The target is a predicted nucleic acid-binding protein from Dyadobacter that contains a PIN domain.

Target sequence: MTLTNAFLDSNIIIYLVDTHCEKSEIAGRLVGYGYRINAQVLVEIGNVCKKKLKWSKLEIWELWYQLMTDCVVTDITETTIADAIYLTEKYDFQLFDAIIVSGALEAGCSVLYSEDMHHQLVVEEQLTIINPFLTC

Starting nanobody, numbered sequentially along the chain: QVQLVESGGGLVQAGGSLRLSCAASGSISNAYAMGWYRQAPGKQRELVAAIYDPGVLNYADSVKGRFTISRDNAKNTVYLQMNSLKPGDTAVYYCNLERKEGKEFVDYWGQGTQVTVSS

Here is the predicted structure of the unmutated complex.
Amino acid sequence: MTLTNAFLDSNIIIYLVDTHCEKSEIAGRLVGYGYRINAQVLVEIGNVCKKKLKWSKLEIWELWYQLMTDCVVTDITETTIADAIYLTEKYDFQLFDAIIVSGALEAGCSVLYSEDMHHQLVVEEQLTIINPFLTC
Amino acid sequence: QVQLVESGGGLVQAGGSLRLSCAASGSISNAYAMGWYRQAPGKQRELVAAIYDPGVLNYADSVKGRFTISRDNAKNTVYLQMNSLKPGDTAVYYCNLERKEGKEFVDYWGQGTQVTVSS
Repeated sequence: MTLTNAFLDSNIIIYLVDTHCEKSEIAGRLVGYGYRINAQVLVEIGNVCKKKLKWSKLEIWELWYQLMTDCVVTDITETTIADAIYLTEKYDFQLFDAIIVSGALEAGCSVLYSEDMHHQLVVEEQLTIINPFLTC
Repeated sequence: QVQLVESGGGLVQAGGSLRLSCAASGSISNAYAMGWYRQAPGKQRELVAAIYDPGVLNYADSVKGRFTISRDNAKNTVYLQMNSLKPGDTAVYYCNLERKEGKEFVDYWGQGTQVTVSS
């Protein structure tokens, strides 16, 4: 029985591959806990690695394979998108952020780890958005 | 290989306060979670309060606003400040540390400390 059920945003995971600082240590631990992600997270990470870091297809695949092994990958469905639209209207989320939040809610998560959203916002009386780098 | 020792339990009148301590034999700063469970006679063990790495707090609804969990990483100790105690808080309180060791999560438990709240 887990003490918390959490979802990871791409902007946390990217610290695994771009830096060697305290943030990358925290990101490494969070990925190692086997939390949830979805395909939107994987696509966003792949795009950053390709466009910003100039990684090869093989390097991106190896990272995706690691993430799909270490995390629980959840689905994105028509319902996920419909709920994301509602969340953009209610909370003023950016569209891709709303897909991540919708996915976390559907997965039954109580925490979404993200650097780029409002720290400690409670969504739908279920999900608390946490910047893990501010809790240190 | 981590030992947990609870202290601070006892008998207290309703409305009173107690502070539980849990000393760990090793570092707690990178534990996945550390916290307190309780078990009353005839009931299942339930989570009371926890600190999840890197610092997320969680409380059972029945204790929110009355109990406060805290930690001192330098002393490898976790505390539970229990205020406004009610007879329904009567239970054995257990300290728990959960840590990832290799690919598995490992739980460590203390022996428990009795808290009895009289009316």

All structures and outcomes described here are computed predictions, and none has been measured in the laboratory.

## Mutant 1: N58Q and D107Q

With N58Q in CDR2 and D107Q in CDR3, the nanobody ranks about the same as the starting design, which remains the reference. Binder N58 only grazes target L3, and the longer Q58 grazes target T2 instead. Binder D107 has no steady partner, while Q107 brushes target M1, against which binder N96 now packs. Neither glutamine forms a hydrogen bond to the target, which may be why so little changes.

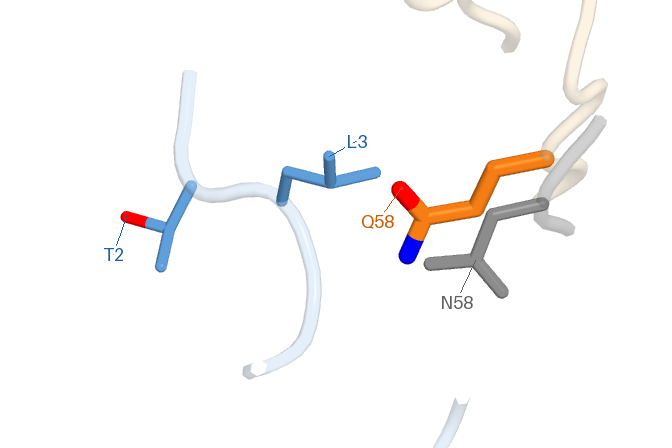
N58Q near target T2 and L3, with the old side chain in gray, the new one in orange and target residues in blue. Throughout, dashed lines are the polar contacts of just the one model drawn; the text follows the consensus of the predictions, so the two can differ.

## Mutant 2: A31F and Y32N

The CDR1 changes A31F and Y32N are expected to reduce affinity sharply. In the reference, binder A31 only skims target Y33, whereas binder Y32 lies against target Y33 and Y35 and hydrogen-bonds to the backbone of T4. The mutant cannot be placed reliably on the target. Losing the ring at 32 and crowding position 31 are both plausible causes, and neither change is kept.

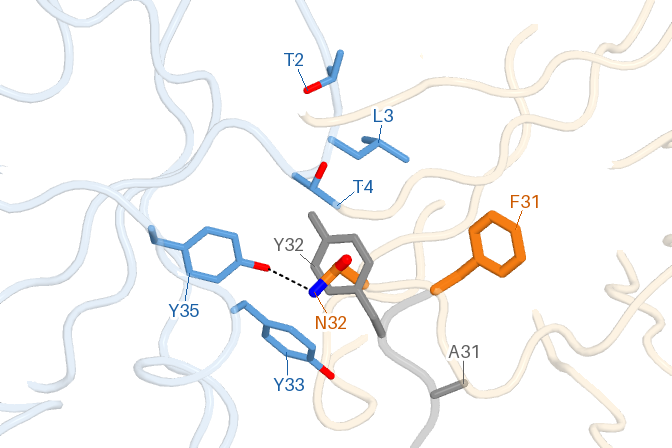
A31F and Y32N beside target T4, Y33 and Y35.

## Mutant 3: Y52K and G55V

Combining Y52K and G55V in CDR2 gives a mutant that ranks far worse. Binder Y52 covers target L3 and T4 and hydrogen-bonds to the L3 backbone, while binder G55 scarcely reaches target T135. No dependable arrangement emerges for the mutant. Lysine may be a poor substitute for a flat ring against leucine, or valine may strain a loop that needs the flexibility of glycine.

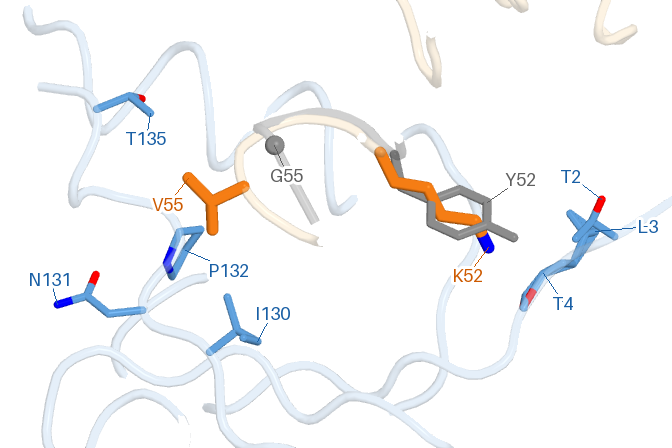
Y52K and G55V with target L3, T4, P132 and T135 among their neighbours.

## Mutant 4: Y32F and P54T

The modelled interface deteriorates greatly with Y32F in CDR1 and P54T in CDR2. Phenylalanine keeps the ring that meets target Y33 and Y35 but lacks a hydroxyl to offer the T4 backbone. Threonine puts a polar group where the binder's proline rests on target P132. Either could be costly, but the mutant's position is too uncertain to tell.

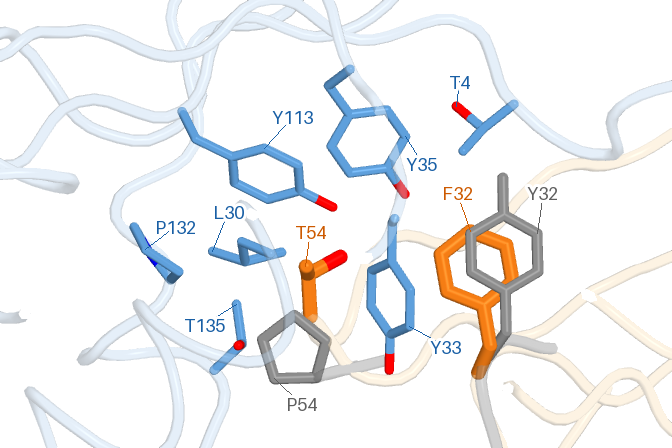
Y32F and P54T laid onto the reference pose, near target T4, Y33, Y35 and P132.

## Mutant 5: N30G and N58S

N30G in CDR1 together with N58S in CDR2 ranks far worse, so the starting design is still the reference. Binder N30 leans on target R29, and binder N58 has only a glancing contact with target L3. The mutant yields no trustworthy complex, a larger effect than these modest contacts explain. Glycine may loosen CDR1 as well as removing a side chain.

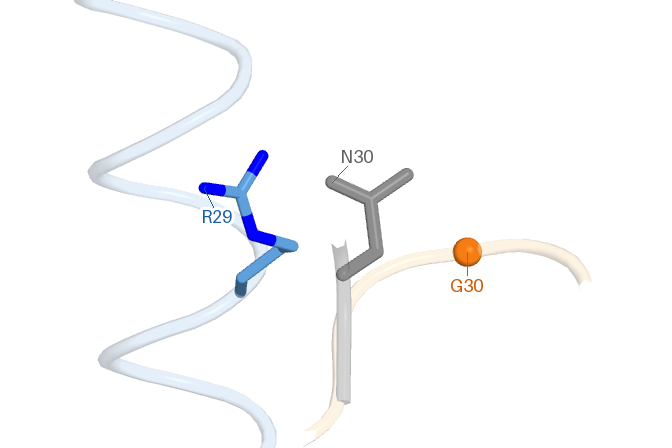
N30G superimposed on the reference pose beside target R29.

## Mutant 6: Y32I and P54I

Y32I in CDR1 and P54I in CDR2 are expected to enhance affinity, and this mutant becomes the reference. Where binder P54 meets only target P132, I54 also reaches I26 in a target helix, and its backbone hydrogen-bonds to T135. Binder I32 packs against target T4 and Y33, giving up the tyrosine's hydrogen bond and its contact with Y35.

The nanobody also shifts. Binder A50, V56 and N58 gain contacts with target L3, P132 and I130, respectively. Binder Y52 loses its hydrogen bond to target L3, and binder D53 and V56 stop packing against target Y33 and Y113, respectively. The wider hydrophobic contact probably outweighs these losses, though neither change can be credited alone.

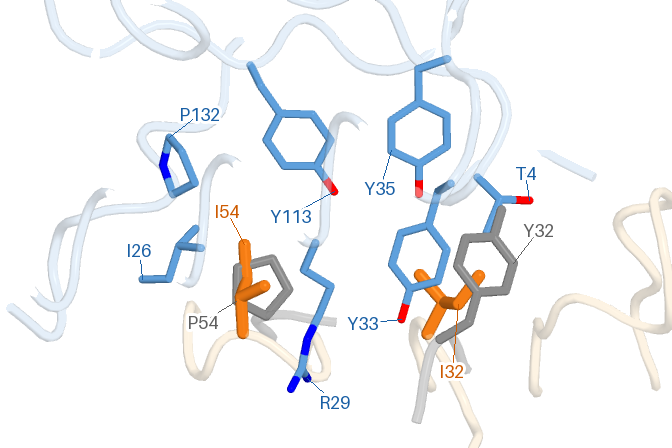
P54I and Y32I among target T4, I26, Y33, Y35 and P132.

## Mutant 7: N58Q and N96T

The modelled interface improves with N58Q in CDR2 and N96T in CDR3, and both are carried forward. Binder N58 touches target I130; Q58, one methylene longer, keeps that contact and adds packing and a hydrogen bond with the strand residue T128. Binder N96 grazes target L3, whereas T96 has no steady partner. Elsewhere, binder I54 gains target L30 and binder A50 loses target L3.

N58Q is also part of mutant 1, which brings no gain. The shifted pose may be what puts target T128 within reach, although the accompanying change differs too.

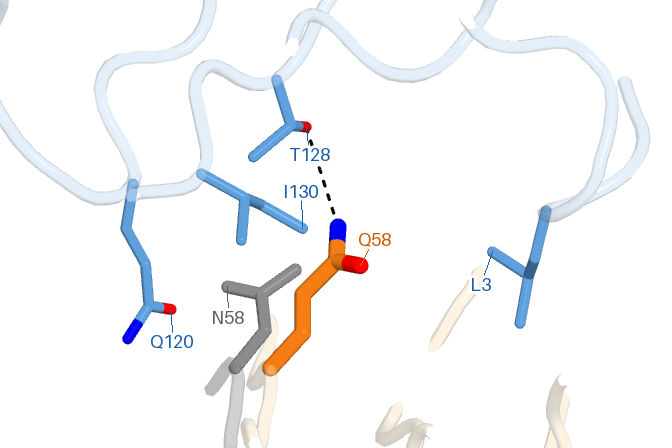
N58Q with target L3, Q120, T128 and I130.

## Mutant 8: I32V and I54L

A mutant carrying I32V in CDR1 and I54L in CDR2 ranks far worse than the new reference. Binder I32 sits against target T4 and Y33, and binder I54 fits among target I26, L30 and P132. Valine is shorter and leucine branches differently, and with both present the model finds no convincing fit. This suggests that shape matters beyond hydrophobicity at one or both sites.

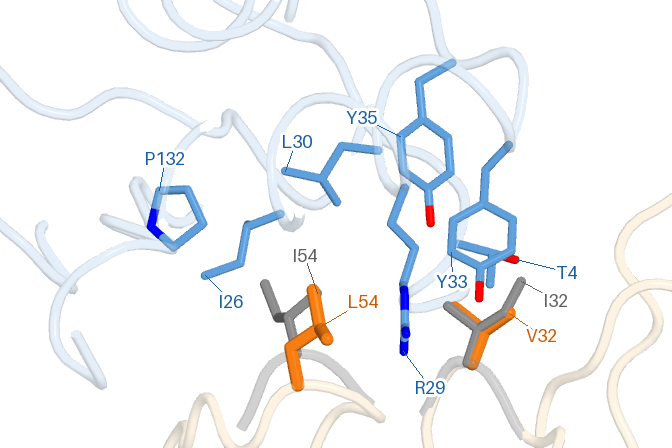
I32V and I54L overlaid on the reference pose, with target T4, I26, L30, Y33 and P132.

## Mutant 9: I32Y and K100M

Predicted affinity falls steeply with I32Y in CDR1 and K100M in CDR3. In the reference, binder K100 hydrogen-bonds to the backbone of target Y33, which a methionine side chain cannot do in the same way. The original tyrosine at 32 may also no longer fit against target T4 and Y33 after the shift. Both ideas are inferences, since the mutant has no reliable placement.

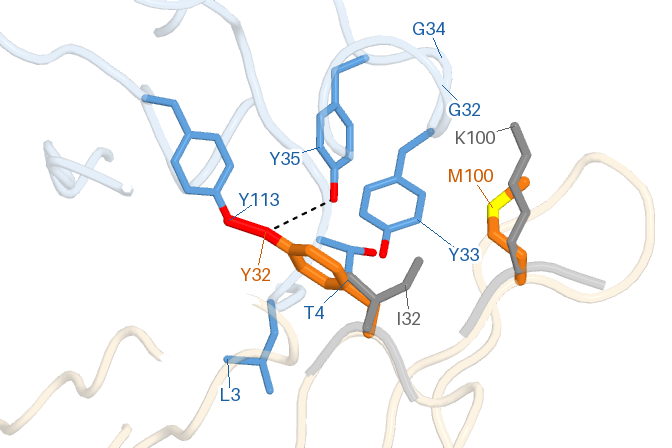
I32Y and K100M near target T4, G32, Y33 and Y35.

## Mutant 10: I32L and D53L

With I32L in CDR1 and D53L in CDR2, the modelled interface deteriorates severely. Binder D53 forms a salt bridge with target R29 and a hydrogen bond with target Y33, and a leucine side chain can make neither. At position 32, moving the branch point may disturb packing against target T4 and Y33. How the mutant would sit remains unresolved.

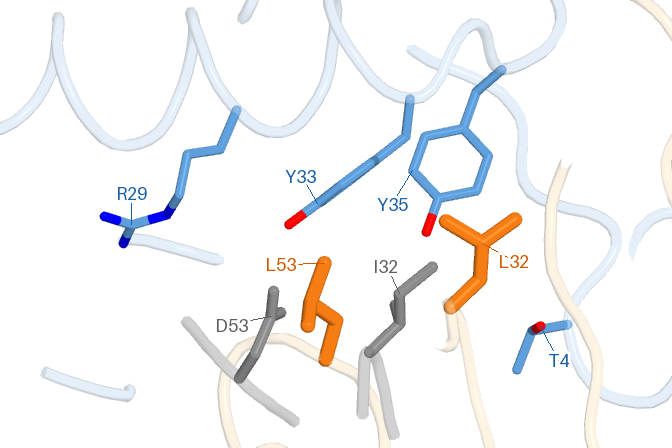
I32L and D53L beside target T4, R29, Y33 and Y35.

## Mutant 11: G55T and V56N

The adjacent CDR2 changes G55T and V56N rank far worse. Binder G55 lies at the edge of target T135, while binder V56 rests on the nonpolar target residues I130 and P132. No credible complex is predicted for the mutant. Asparagine may be too polar for that patch, and threonine, like valine in mutant 3, may restrict the backbone at 55.

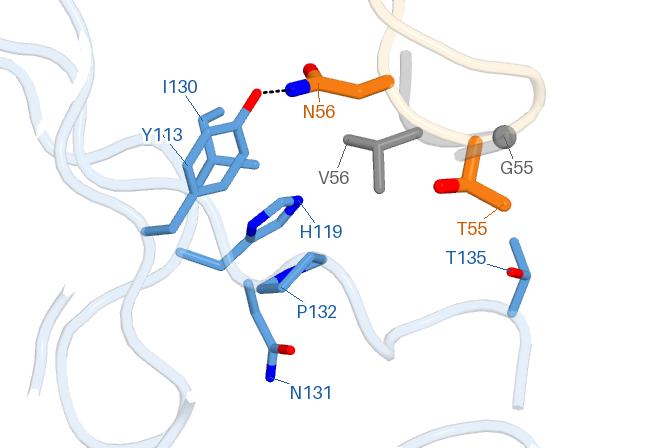
G55T and V56N near target Y113, I130, P132 and T135.

## Mutant 12: D53L and L57R

Pairing D53L with L57R in CDR2 is expected to reduce affinity greatly. Binder L57 only brushes target H119 and Q120, and where the arginine would go is unknown because the mutant's pose is uncertain. D53L again removes the carboxylate that engages target R29 and Y33. Two large setbacks sharing this change make it a likely cause, although neither isolates it.

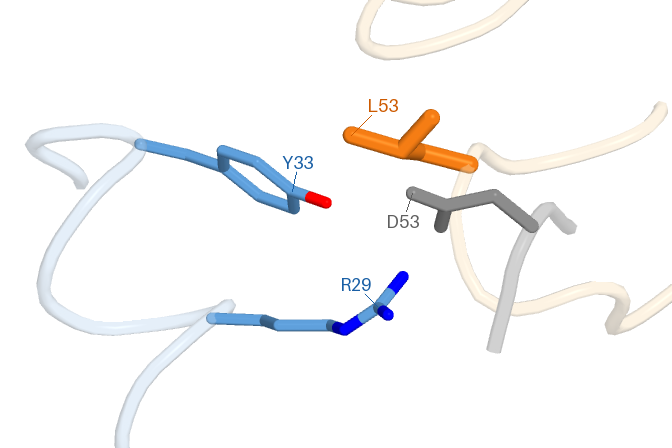
D53L with target R29 and Y33.

## Mutant 13: Y59D and D107Q

Y59D in CDR2 plus D107Q in CDR3 ranks better and replaces mutant 7 as the reference. Binder Y59 hydrogen-bonds to target Q120 only through its backbone; D59 keeps that bond and adds one from its side chain. Binder D107 hardly meets target T2, but Q107 packs against it and hydrogen-bonds to the backbone of M1.

Aspartate is a good acceptor for a glutamine amide, and glutamine offers more reach than aspartate, so either change could contribute. D107Q forms no such bond in mutant 1, which suggests that its role depends on the surrounding design.

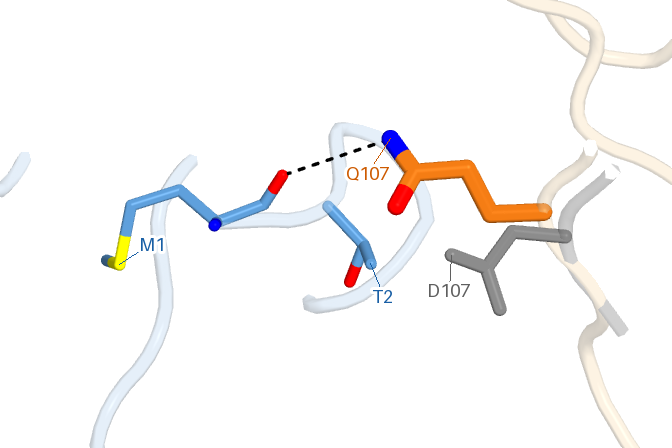
D107Q beside target M1 and T2.

## Mutant 14: Y52W and F105Y

The modelled interface deteriorates sharply when Y52W in CDR2 joins F105Y in CDR3. Binder Y52 lies on target L3, and binder F105 nestles against target T4, Y33 and Y35. Both replacements are aromatic, yet the mutant cannot be positioned with confidence. There may be too little room for tryptophan, or no partner for the added hydroxyl at 105.

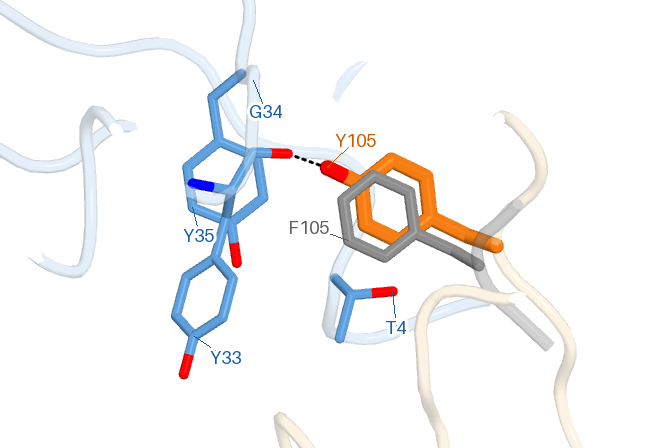
F105Y among target T4, Y33, G34 and Y35.

## Mutant 15: I54D and E98W

A large loss of affinity is predicted for I54D in CDR2 with E98W in CDR3. Binder E98 runs along target T2, L3 and T4, hydrogen-bonding to the L3 and T4 backbone and the T4 side chain. Tryptophan is unlikely to reproduce that network, and aspartate at 54 would bring a charge to hydrophobic target I26, L30 and P132. Either could explain why the mutant finds no well-defined position.

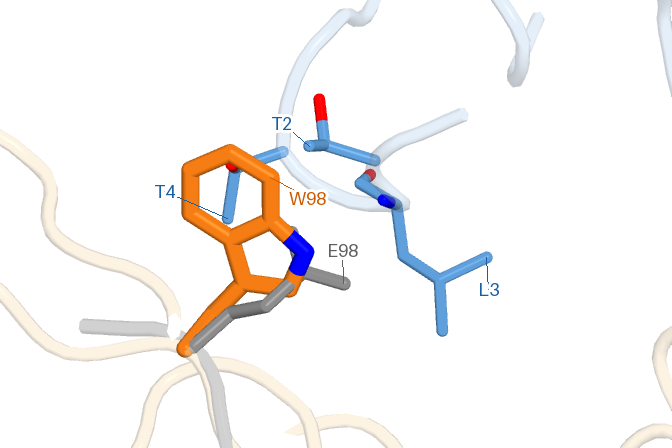
E98W laid onto the reference pose beside target T2, L3 and T4.

## Mutant 16: D53Q and D59N

With D53Q and D59N in CDR2, the nanobody ranks worse, and the reference stands. Binder Q53 keeps the hydrogen bond to target Y33 but loses the salt bridge with R29. Binder N59 keeps its backbone bond to target Q120 but loses the side-chain one. Neutral amides thus appear to do only part of the work of the two carboxylates.

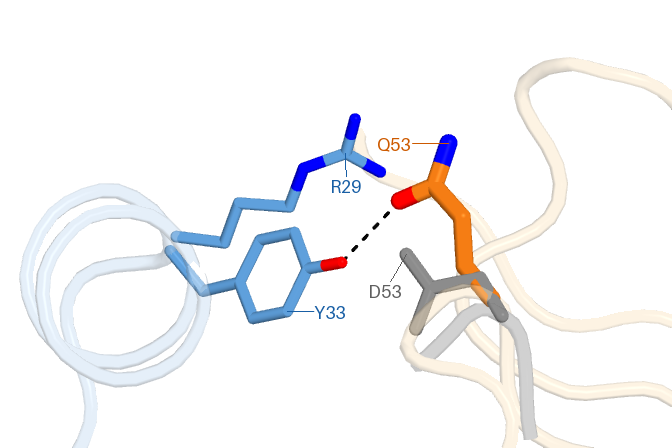
D53Q next to target R29 and Y33.

## Mutant 17: Q58S and E98D

Q58S in CDR2 and E98D in CDR3 are expected to reduce affinity and are not kept. Binder S58 touches target Q120 in place of T128 and I130. Binder D98 still packs against target L3 and T4 and bonds to the L3 backbone, but loses the T2 contact and the hydrogen bonds to T4.

Nearby, binder Y37 replaces Q107 in bonding to the target M1 backbone, and binder L47 takes over target L3 as binder Y52 switches to target I130. These adjustments apparently do not make up for the shorter side chains.

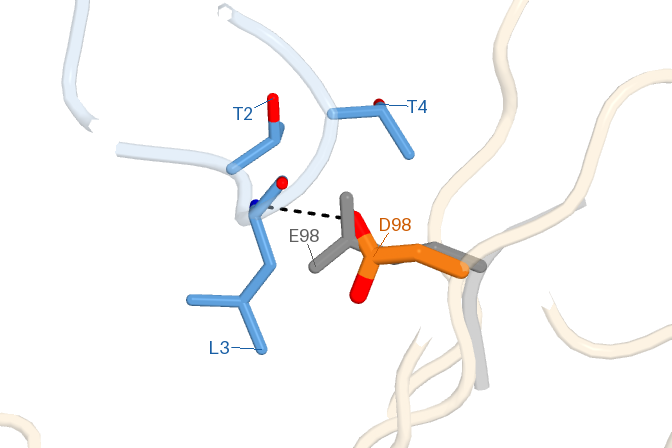
E98D alongside target T2, L3 and T4.

## What the predictions favor

The best design is mutant 13, which ranks far better than the start and has a confidently predicted interface. It carries Y32I, P54I, N58Q, Y59D, N96T and D107Q.

Final sequence: QVQLVESGGGLVQAGGSLRLSCAASGSISNAIAMGWYRQAPGKQRELVAAIYDIGVLQDADSVKGRFTISRDNAKNTVYLQMNSLKPGDTAVYYCTLERKEGKEFVQYWGQGTQVTVSS

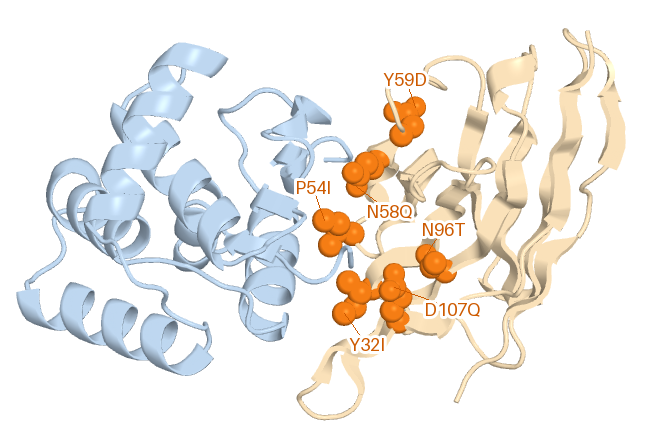
The final complex, with the target in pale blue, the binder in pale orange and side chains that differ from the start as orange spheres.

The predictions favor closely fitted hydrophobic side chains: binder I54 against target I26, L30 and P132, and binder V56 against target I130 and P132. Binder I32 and F105 share the surface around target T4 and Y33, while binder Y52 and A33 cover target L3.

Around this packing, they favor polar groups of suitable charge and length. Binder D53 pairs with target R29 and Y33, and binder D59 with target Q120. Longer side chains suit binder positions 98, 58 and 107: glutamate for target L3 and T4, and glutamines for target T128 and M1. Binder K100 supplies a donor to the target Y33 backbone.

Because every mutant carries a pair of changes, advice on single positions is tentative. The predictions argue against removing the charge at binder position 53, putting polar residues at 54 or 56, replacing G55 with a branched residue, shortening 58 or 98, and enlarging the aromatics at 52 and 105. Even close relatives of isoleucine at 32 and 54 appear only in mutants that rank far worse.